# Side-chain replacements in an antibody Fv against ATP synthase epsilon chain

The target is the ATP synthase epsilon chain of a Rickettsiales bacterium: MITEIVSPSKIIFSENIDFIILPGEEGDLGIFDKHTPTITNLRIGLIYIYKDSSLFKLFLISKGVCEITEEKCTILTEEAEDTNDIKIEVMKKLLSENKKNKIVEQKIKALENKYYS

The starting Fv, with VH and VL each numbered sequentially: VH: DVQLQESGPSLVKPSQTLSLTCSVTGDSISKSVNSWIRKFPGNRLEYMGFVKYDGKIYYNPSLKSRISITRDTSKNQYYLDLNSVTTEDTATYYCANSGGLYWGQGTLVTVSA VL: DIVLTQSPATLSVTPGNSVSLSCRASQSIGMFLHWYQQKSHESPRLLIKYAMALASGIPSRFSGSGSGTDFTLSINSVETEDFGMYFCQQSFTNSRTFGGGTKLEIK

Computed backbone of the complex, before any changes:
Amino acid sequence: MITEIVSPSKIIFSENIDFIILPGEEGDLGIFDKHTPTITNLRIGLIYIYKDSSLFKLFLISKGVCEITEEKCTILTEEAEDTNDIKIEVMKKLLSENKKNKIVEQKIKALENKYYS
Amino acid sequence: DVQLQESGPSLVKPSQTLSLTCSVTGDSISKSVNSWIRKFPGNRLEYMGFVKYDGKIYYNPSLKSRISITRDTSKNQYYLDLNSVTTEDTATYYCANSGGLYWGQGTLVTVSA
Amino acid sequence: DIVLTQSPATLSVTPGNSVSLSCRASQSIGMFLHWYQQKSHESPRLLIKYAMALASGIPSRFSGSGSGTDFTLSINSVETEDFGMYFCQQSFTNSRTFGGGTKLEIK
């Protein structure tokens, strides 16, 4: 299954992968090949990307939309960041400097609630 | 066309090290997850360990003190060393990759005095 | 370790009939369950990935279902070539484990 993560400025990720867990607004969604075509809304959260039965990439996203076809999953989001590049303590400092920043707070909660490996 | 082949001894004495090689053709081992699995008499399968694309290695906790998996990407081979074997290590040993899509034919290793 | 319990241990079936094989995990593993077939003198063959996804080249008479702790492999209209061992395997943790297997044999 071809999977792309796209922001307004660039393609952040584009690879053929096995399985994806998406942060759907109504709960986590597992996606693999031959999924019925659909469009779904995504909350701020983590995208788990699997290849060869192993976690390959983990992205933190802002709100977004996933368009699923039989052979392609396209994720449209304003922000996506590989969690290997994230320092959660820097994010916590940013929140302490602006406690009303709900987006940063939700991103921190998503990182702390990482469930799958 | 990906193909895997196990090679190594068919007979090993107790307390010795069992060493096996998996030779891969048709694609680079650096692009897949490469695994060792064994099948005991009585049809029980055991996942021994694997190496990921980035070189990180994971071992079955029950084997952790005795097992080593290494690879040589220039030869497109990866290896199993199992130390201090006993007769309980008698099994058919398989190499596999790509999440279990491709398997070698297996090699029977007997541990006997 | 996550224990996978397969039942029944042996299943006898007349070709043409349909069967279901069970795999039950000792804890929730989401959809991280895979099914393999192994015939006599052959290497394991991947049938189903991620509980439900049919592997490449596998006949559509095979299907998988379930999530969490309870998983089922179904074979619609068993053919003579389907007899052999069937194993489930979890990848929820890096300490991957197999079930004990179900032997599918001719009745």
């Amino acid at each position: 299954m071809i999977t792309e993560i796209v922001s307004p400025s660039k393609i952040i990720f584009s690879e053929n992968i096995d399985f994806i867990i998406l942060p759907g607004e109504e709960g986590d969604l597992g996606i693999f090949d031959k999924h019925t075509p659909t469009i779904t809304n995504l909350r701020i959260g983590l995208i788990y990307i699997y290849k060869d039965s192993s976690l390959f990439k983990l992205f933190l996203i802002s709100k977004g939309v996933c368009e699923i076809t039989e052979e392609k999953c396209t994720i449209l989001t304003e922000e996506a960041e590989d969690t290997n590049d994230i320092k959660i303590e820097v994010m916590k400092k940013l929140l302490s400097e602006n406690k009303k920043n709900k987006i940063v707070e939700q991103k921190i909660k998503a990182l702390e609630n990482k469930y799958y490996s | 066309d990906v193909q895997l082949q196990e090679s190594g001894p068919s007979l090993v004495k107790p307390s010795q090290t069992l060493s096996l090689t998996c030779s891969v053709t048709g694609d680079s081992i650096s692009k897949s997850v490469n695994s060792w699995i064994r099948k005991f008499p009585g049809n029980r399968l055991e996942y021994m360990g694997f190496v990921k694309y980035d070189g990180k290695i994971y071992y079955n906790p029950s084997l952790k003190s005795r097992i080593s998996i290494t690879r040589d990407t220039s030869k497109n081979q990866y290896y199993l060393d199992l130390n201090s074997v006993t007769t309980e290590d008698t099994a058919t040993y398989y190499c596999a990759n790509s999440g279990g899509l491709y398997w070698g034919q297996g090699t029977l290793v007997t541990v006997s005095a | 370790d996550i224990v996978l319990t397969q039942s029944p241990a042996t299943l006898s079936v007349t070709p043409g009939n349909s069967v279901s094989l069970s795999c039950r995990a000792s804890q929730s593993i989401g959809m991280f369950l895979h099914w393999y077939q192994q015939k006599s003198h052959e290497s394991p063959r991947l049938l189903i990935k991620y509980a439900m996804a049919l592997a490449s080249g596998i006949p559509s008479r095979f299907s998988g279902s379930g999530s969490g702790t309870d998983f089922t492999l179904s074979i619609n209209s068993v053919e003579t070539e389907d007899f052999g061992m069937y194993f489930c395997q979890q990848s929820f943790t890096n300490s991957r484990t197999f079930g004990g297997g179900t032997k599918l044999e001719i009745k």

Binding was never measured; every structure and outcome here is a computed prediction.

## Design 1

What is the expected effect of replacing VH Val33, in CDR-H1, with His? Probably much weaker binding than with the starting Fv, the current lead.

Val33 rests against target Asp52 and hydrogen-bonds to it through its own backbone. His gives up that hold to touch and hydrogen-bond with target Ser54, suggesting that the ring is too bulky to sit where Val does.

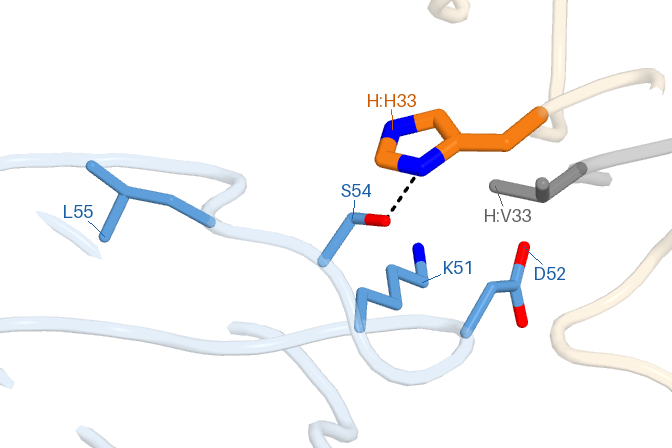
VH Val33 to His near target Asp52 and Ser54, with the old side chain gray, the new one orange and target residues blue. The close-ups each come from a single predicted structure, whose polar contacts are dashed; only those that persist from model to model count as bonds in the text.

## Design 2

Hypothetically, would VL Phe32 to Tyr, in CDR-L1, leave the Fv worse at holding the target, or better? Far worse, the model predicts.

VL Phe32 lies against target Phe19, Ile21, Tyr50 and Tyr116. This largely hydrophobic patch may have no room for an added hydroxyl, but the Tyr variant cannot be placed reliably, so the cause is uncertain.

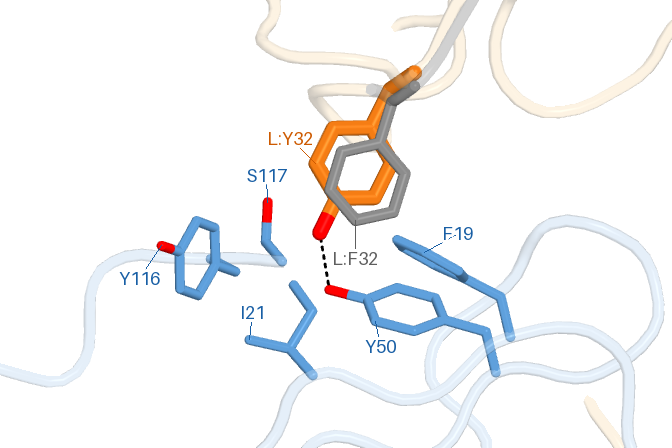
VL Phe32 to Tyr, with target Phe19, Ile21, Tyr50 and Tyr116.

## Design 3

Does VL Phe32 to Leu bring stronger binding than the current lead's? No, predicted binding is about the same.

The smaller Leu keeps target Phe19 and Tyr50 but loses Ile21 and Tyr116. VL His34 and VL Tyr50 gain contacts, while VL Arg96 loses its hydrogen bond to the backbone of target Ser53. These changes may cancel, and the lead is unchanged.

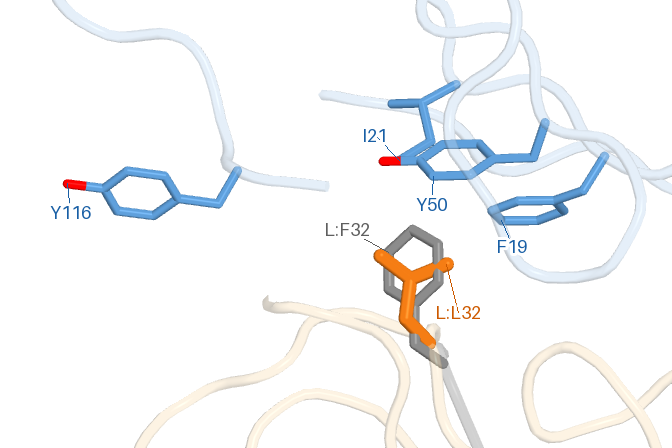
VL Phe32 to Leu, with target Phe19, Ile21, Tyr50 and Tyr116.

## Design 4

Does VL His34 to Trp, in CDR-L1, weaken or strengthen the association? It is predicted to weaken it greatly.

His34 only grazes target Ser53. The larger indole might crowd that spot, though without a dependable model of the Trp complex this remains a guess.

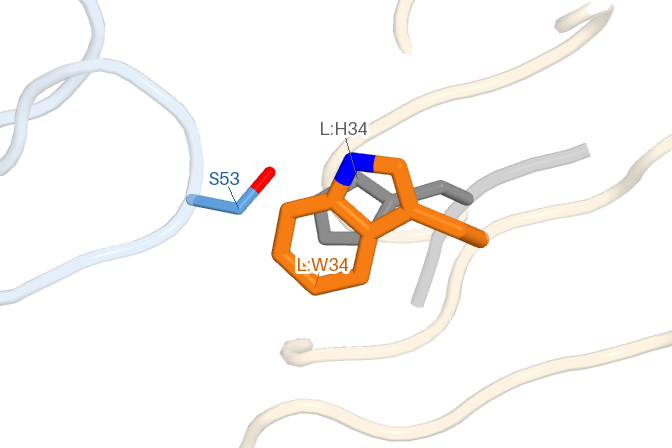
VL His34 to Trp, with target Ser53.

## Design 5

Does the VH Gly99 to Asn variant, altered in CDR-H3, bind more tightly than the current lead? No, far less tightly in the prediction.

Gly99 makes only glancing contact with target Asp52 and Ser53. Asn presses against both and hydrogen-bonds to Ser53. These additions do not explain the loss; perhaps the loop needs glycine's small size or flexibility.

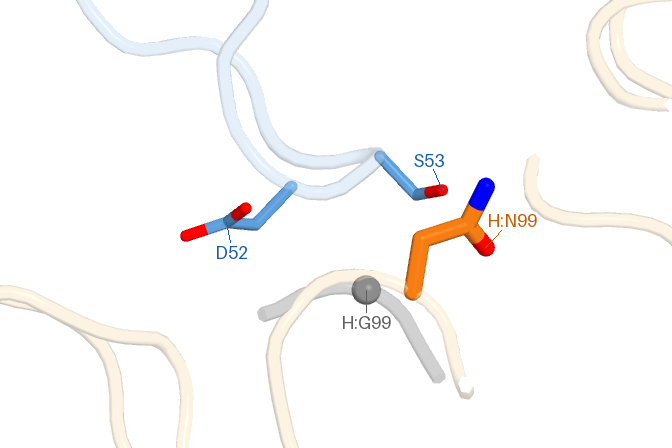
VH Gly99 to Asn, with target Asp52 and Ser53.

## Design 6

Is complex formation favored or disfavored by VL Phe92 to Leu, in CDR-L3? Disfavored, as modelled.

Phe92 leans on target Tyr115, near the C-terminus. Leu loses that contact and merely brushes target Ser117, so the flat aromatic face seems to matter.

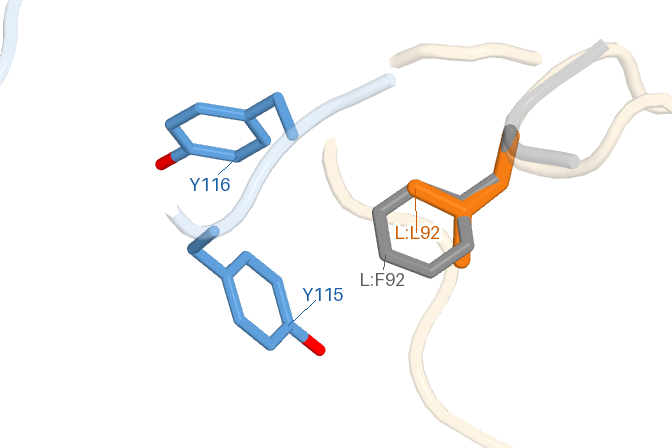
VL Phe92 to Leu, with target Tyr115 and Tyr116.

## Design 7

What is the expected outcome of VH Gly99 to Asp? Probably diminished binding.

Asp fits against target Asp52 with a backbone hydrogen bond, but brings its negative charge close to that residue and target Asp18. VL Tyr50 also loses its bond to the backbone of target Ser53. Repulsion may contribute, yet neutral Asn fares worse, so giving up glycine is the likelier shared problem.

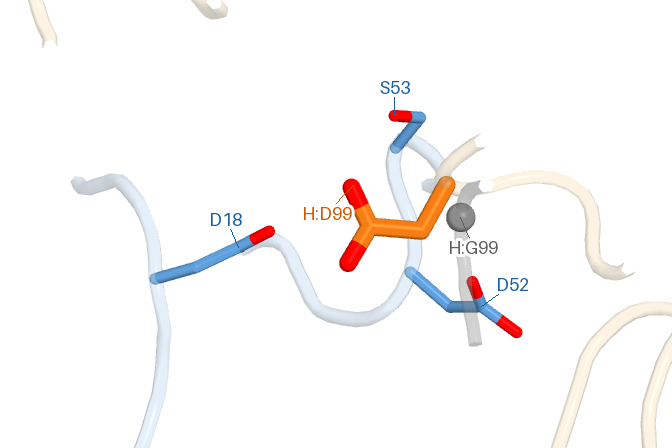
VH Gly99 to Asp, with target Asp18, Asp52 and Ser53.

## Design 8

Would VH Tyr53 to Phe, in CDR-H2, make the Fv a worse binder or a better one? Better, by prediction.

Tyr53 lies against target Lys51 and Phe56 and hydrogen-bonds to the Lys51 backbone. Phe gives up the bond, keeps both neighbors and adds contact with target Asp52. The ring may settle better without a hydroxyl to accommodate. This design becomes the current lead.

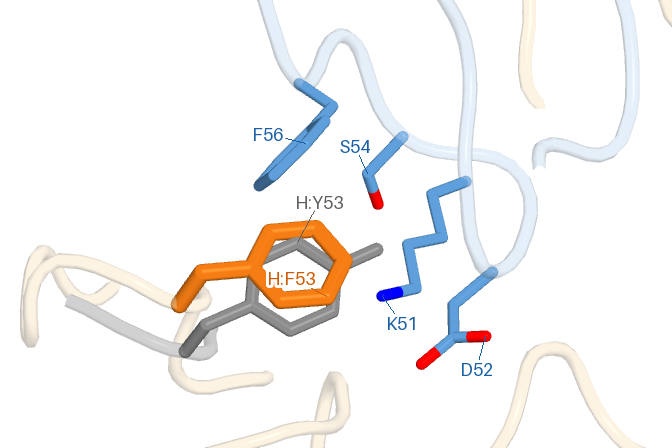
VH Tyr53 to Phe, with target Lys51, Asp52 and Phe56.

## Design 9

Does VH Gly99 to Tyr give stronger binding than the current lead's? No, computed binding weakens sharply.

Tyr presses on target Asp52 and Ser53, which Gly scarcely reaches. Meanwhile VL Met31 loses target Phe19, and VL Phe32 loses target Tyr116. A ring here may push the partners out of alignment, consistent with a need for glycine.

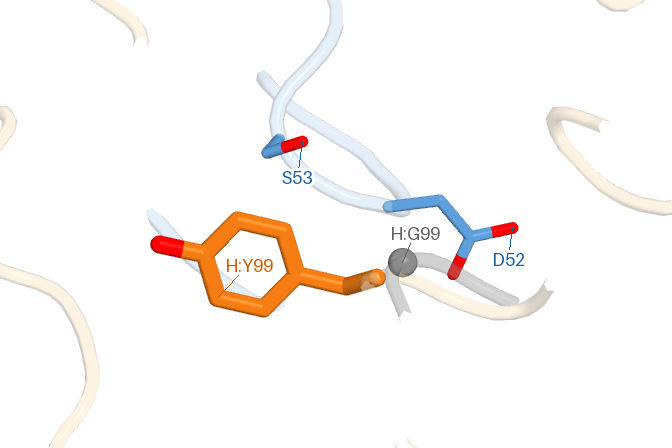
VH Gly99 to Tyr, with target Asp52 and Ser53.

## Design 10

With VH Phe53 in place, does VL Phe32 to Leu weaken or strengthen the association? Neither, to any clear degree, in the model.

Leu again holds target Phe19 and Tyr50 while releasing Ile21 and Tyr116. VL His34, Tyr50 and Ser91 gain contacts with target Ser53, but VH Lys52 loses its hydrogen bond to the backbone of target Leu55. The trade appears even, and the lead keeps VL Phe32.

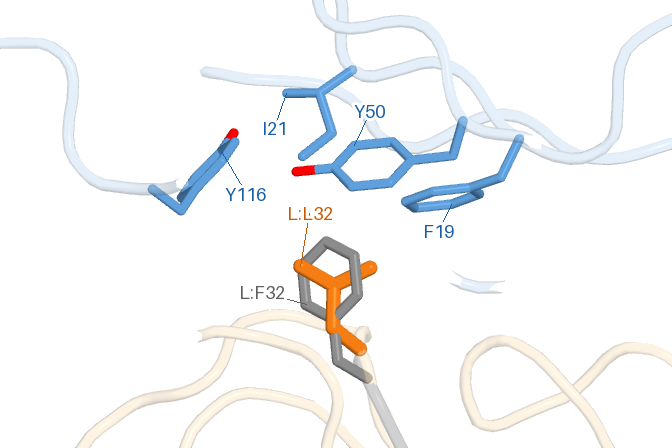
VL Phe32 to Leu, with target Phe19, Ile21, Tyr50 and Tyr116.

## Design 11

Does the VL Phe92 to Tyr variant bind more tightly than the current lead? No, it is expected to bind less tightly.

Tyr retains the backbone hydrogen bond to target Ser117 that Phe92 makes in this lead, but leaves target Tyr115. VL Phe32 also loses target Tyr116. Since both Leu and Tyr forfeit Tyr115, the site seems to prefer an unsubstituted phenyl ring.

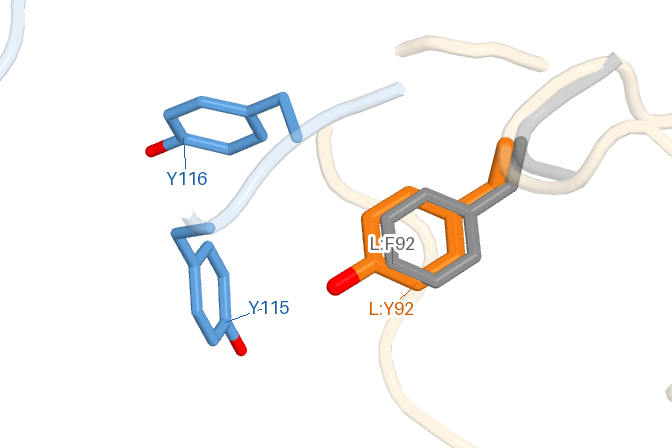
VL Phe92 to Tyr, with target Tyr115 and Tyr116.

## Design 12

Is complex formation favored or disfavored by VH Val33 to Ile? The prediction is that it is disfavored.

Ile preserves Val's hold on target Asp52 and extends to target Ser54, which loses its hydrogen bond with VL Arg96. Like His, it reaches Ser54 and fares worse, suggesting little spare room.

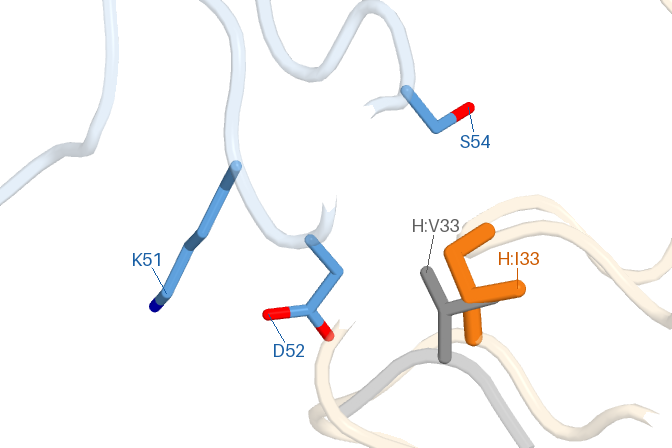
VH Val33 to Ile, with target Asp52 and Ser54.

## Design 13

What is the expected outcome of VL Thr93 to Asn, in CDR-L3? Probably improved binding.

Thr93 has no lasting contact with the target. Asn reaches target Tyr116 and Ser117, hydrogen-bonding to the latter's backbone. VL Phe92 also gains target Tyr116, and VL Tyr50 gains target Ser53. The longer polar side chain plausibly secures the target's tail. This design, which retains VH Phe53, becomes the current lead.

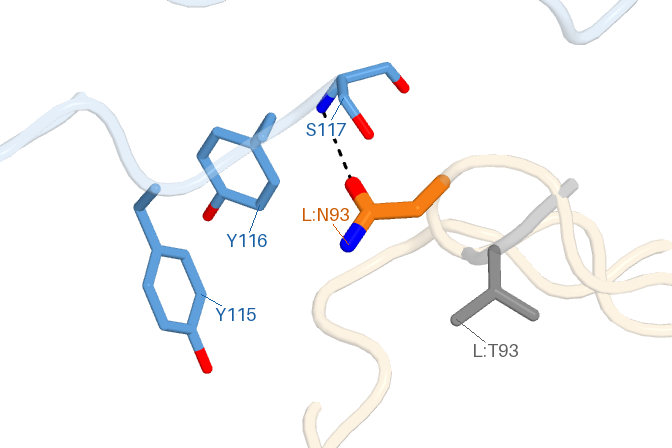
VL Thr93 to Asn, with target Tyr116 and Ser117.

## Design 14

With VL Asn93 present, would VL Phe32 to Tyr help or hurt the Fv's grip on the target? It would hurt it badly, according to the model.

Tyr touches and hydrogen-bonds to target Tyr50 but abandons target Phe19, Ile21 and Tyr116. VL Phe92 loses target Tyr115 and Tyr116, and VL Asn93 loses its bond to the backbone of target Ser117. Satisfying the hydroxyl seems to come at the expense of both the hydrophobic patch and the tail.

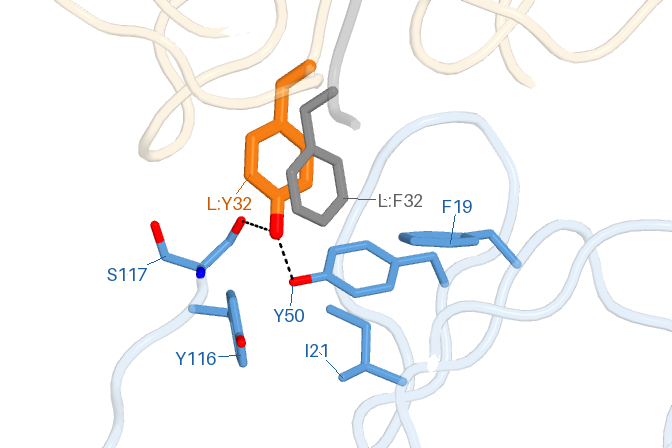
VL Phe32 to Tyr, with target Phe19, Ile21, Tyr50 and Tyr116.

## Design 15

Does VL Phe32 to Leu bring stronger binding than that of the current lead, which carries VL Asn93? Yes, stronger binding is predicted.

Leu loses target Ile21 but this time keeps Tyr116 along with Phe19 and Tyr50. VL Ser28 gains a backbone hydrogen bond to target Tyr115, and VL His34 and Tyr50 add contacts, although VL Arg96 loses its bond to the backbone of target Ser53. Asn93 may hold Tyr116 within Leu's reach, which would explain why this replacement was neutral before. It is carried forward.

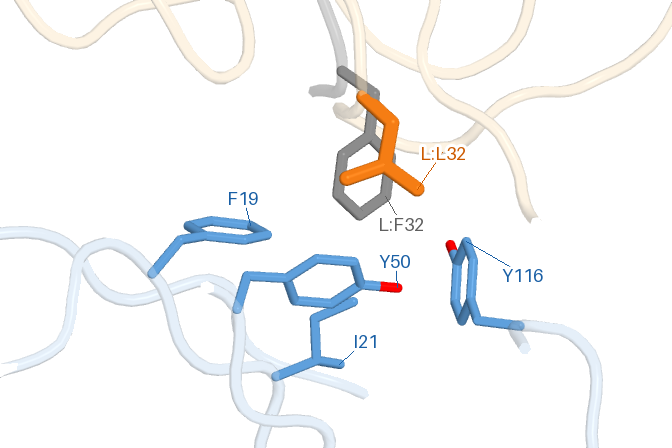
VL Phe32 to Leu, with target Phe19, Ile21, Tyr50 and Tyr116.

## The best design

Design 15 is the best overall, combining VH Tyr53 to Phe, VL Thr93 to Asn and VL Phe32 to Leu. Its interface is modelled with confidence, and its predicted binding is far better than the starting Fv's.

Its sequence is: VH: DVQLQESGPSLVKPSQTLSLTCSVTGDSISKSVNSWIRKFPGNRLEYMGFVKFDGKIYYNPSLKSRISITRDTSKNQYYLDLNSVTTEDTATYYCANSGGLYWGQGTLVTVSA VL: DIVLTQSPATLSVTPGNSVSLSCRASQSIGMLLHWYQQKSHESPRLLIKYAMALASGIPSRFSGSGSGTDFTLSINSVETEDFGMYFCQQSFNNSRTFGGGTKLEIK

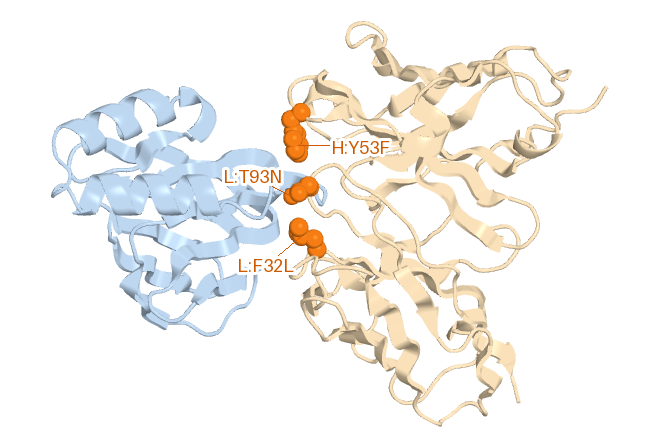
The whole final complex, with the target pale blue, the binder pale orange and side chains that differ from the start as orange spheres.

## What this target wants from a binder

Along target Lys51 to Phe56, the predictions favor a close fit: compact Val at VH 33, Gly at VH 99 and Phe over Tyr at VH 53. VH Lys52 and VL Tyr50, Ser91 and Arg96 supply hydrogen bonds here, though none was varied.

Against target Phe19, Tyr50 and Tyr116, they favor a nonpolar side chain at VL 32, with Leu ahead of Phe only once VL Asn93 is present. At the target's tail, they favor Phe at VL 92 against Tyr115 and a polar Asn at VL 93 to bond with Ser117.

They argue against Tyr at VL 32, Tyr or Leu at VL 92, added bulk at VH 33, VH 99 or VL 34, and probably negative charge near target Asp18 and Asp52. A new hydrogen bond is not enough reason to keep a replacement, especially when it disturbs the surrounding packing.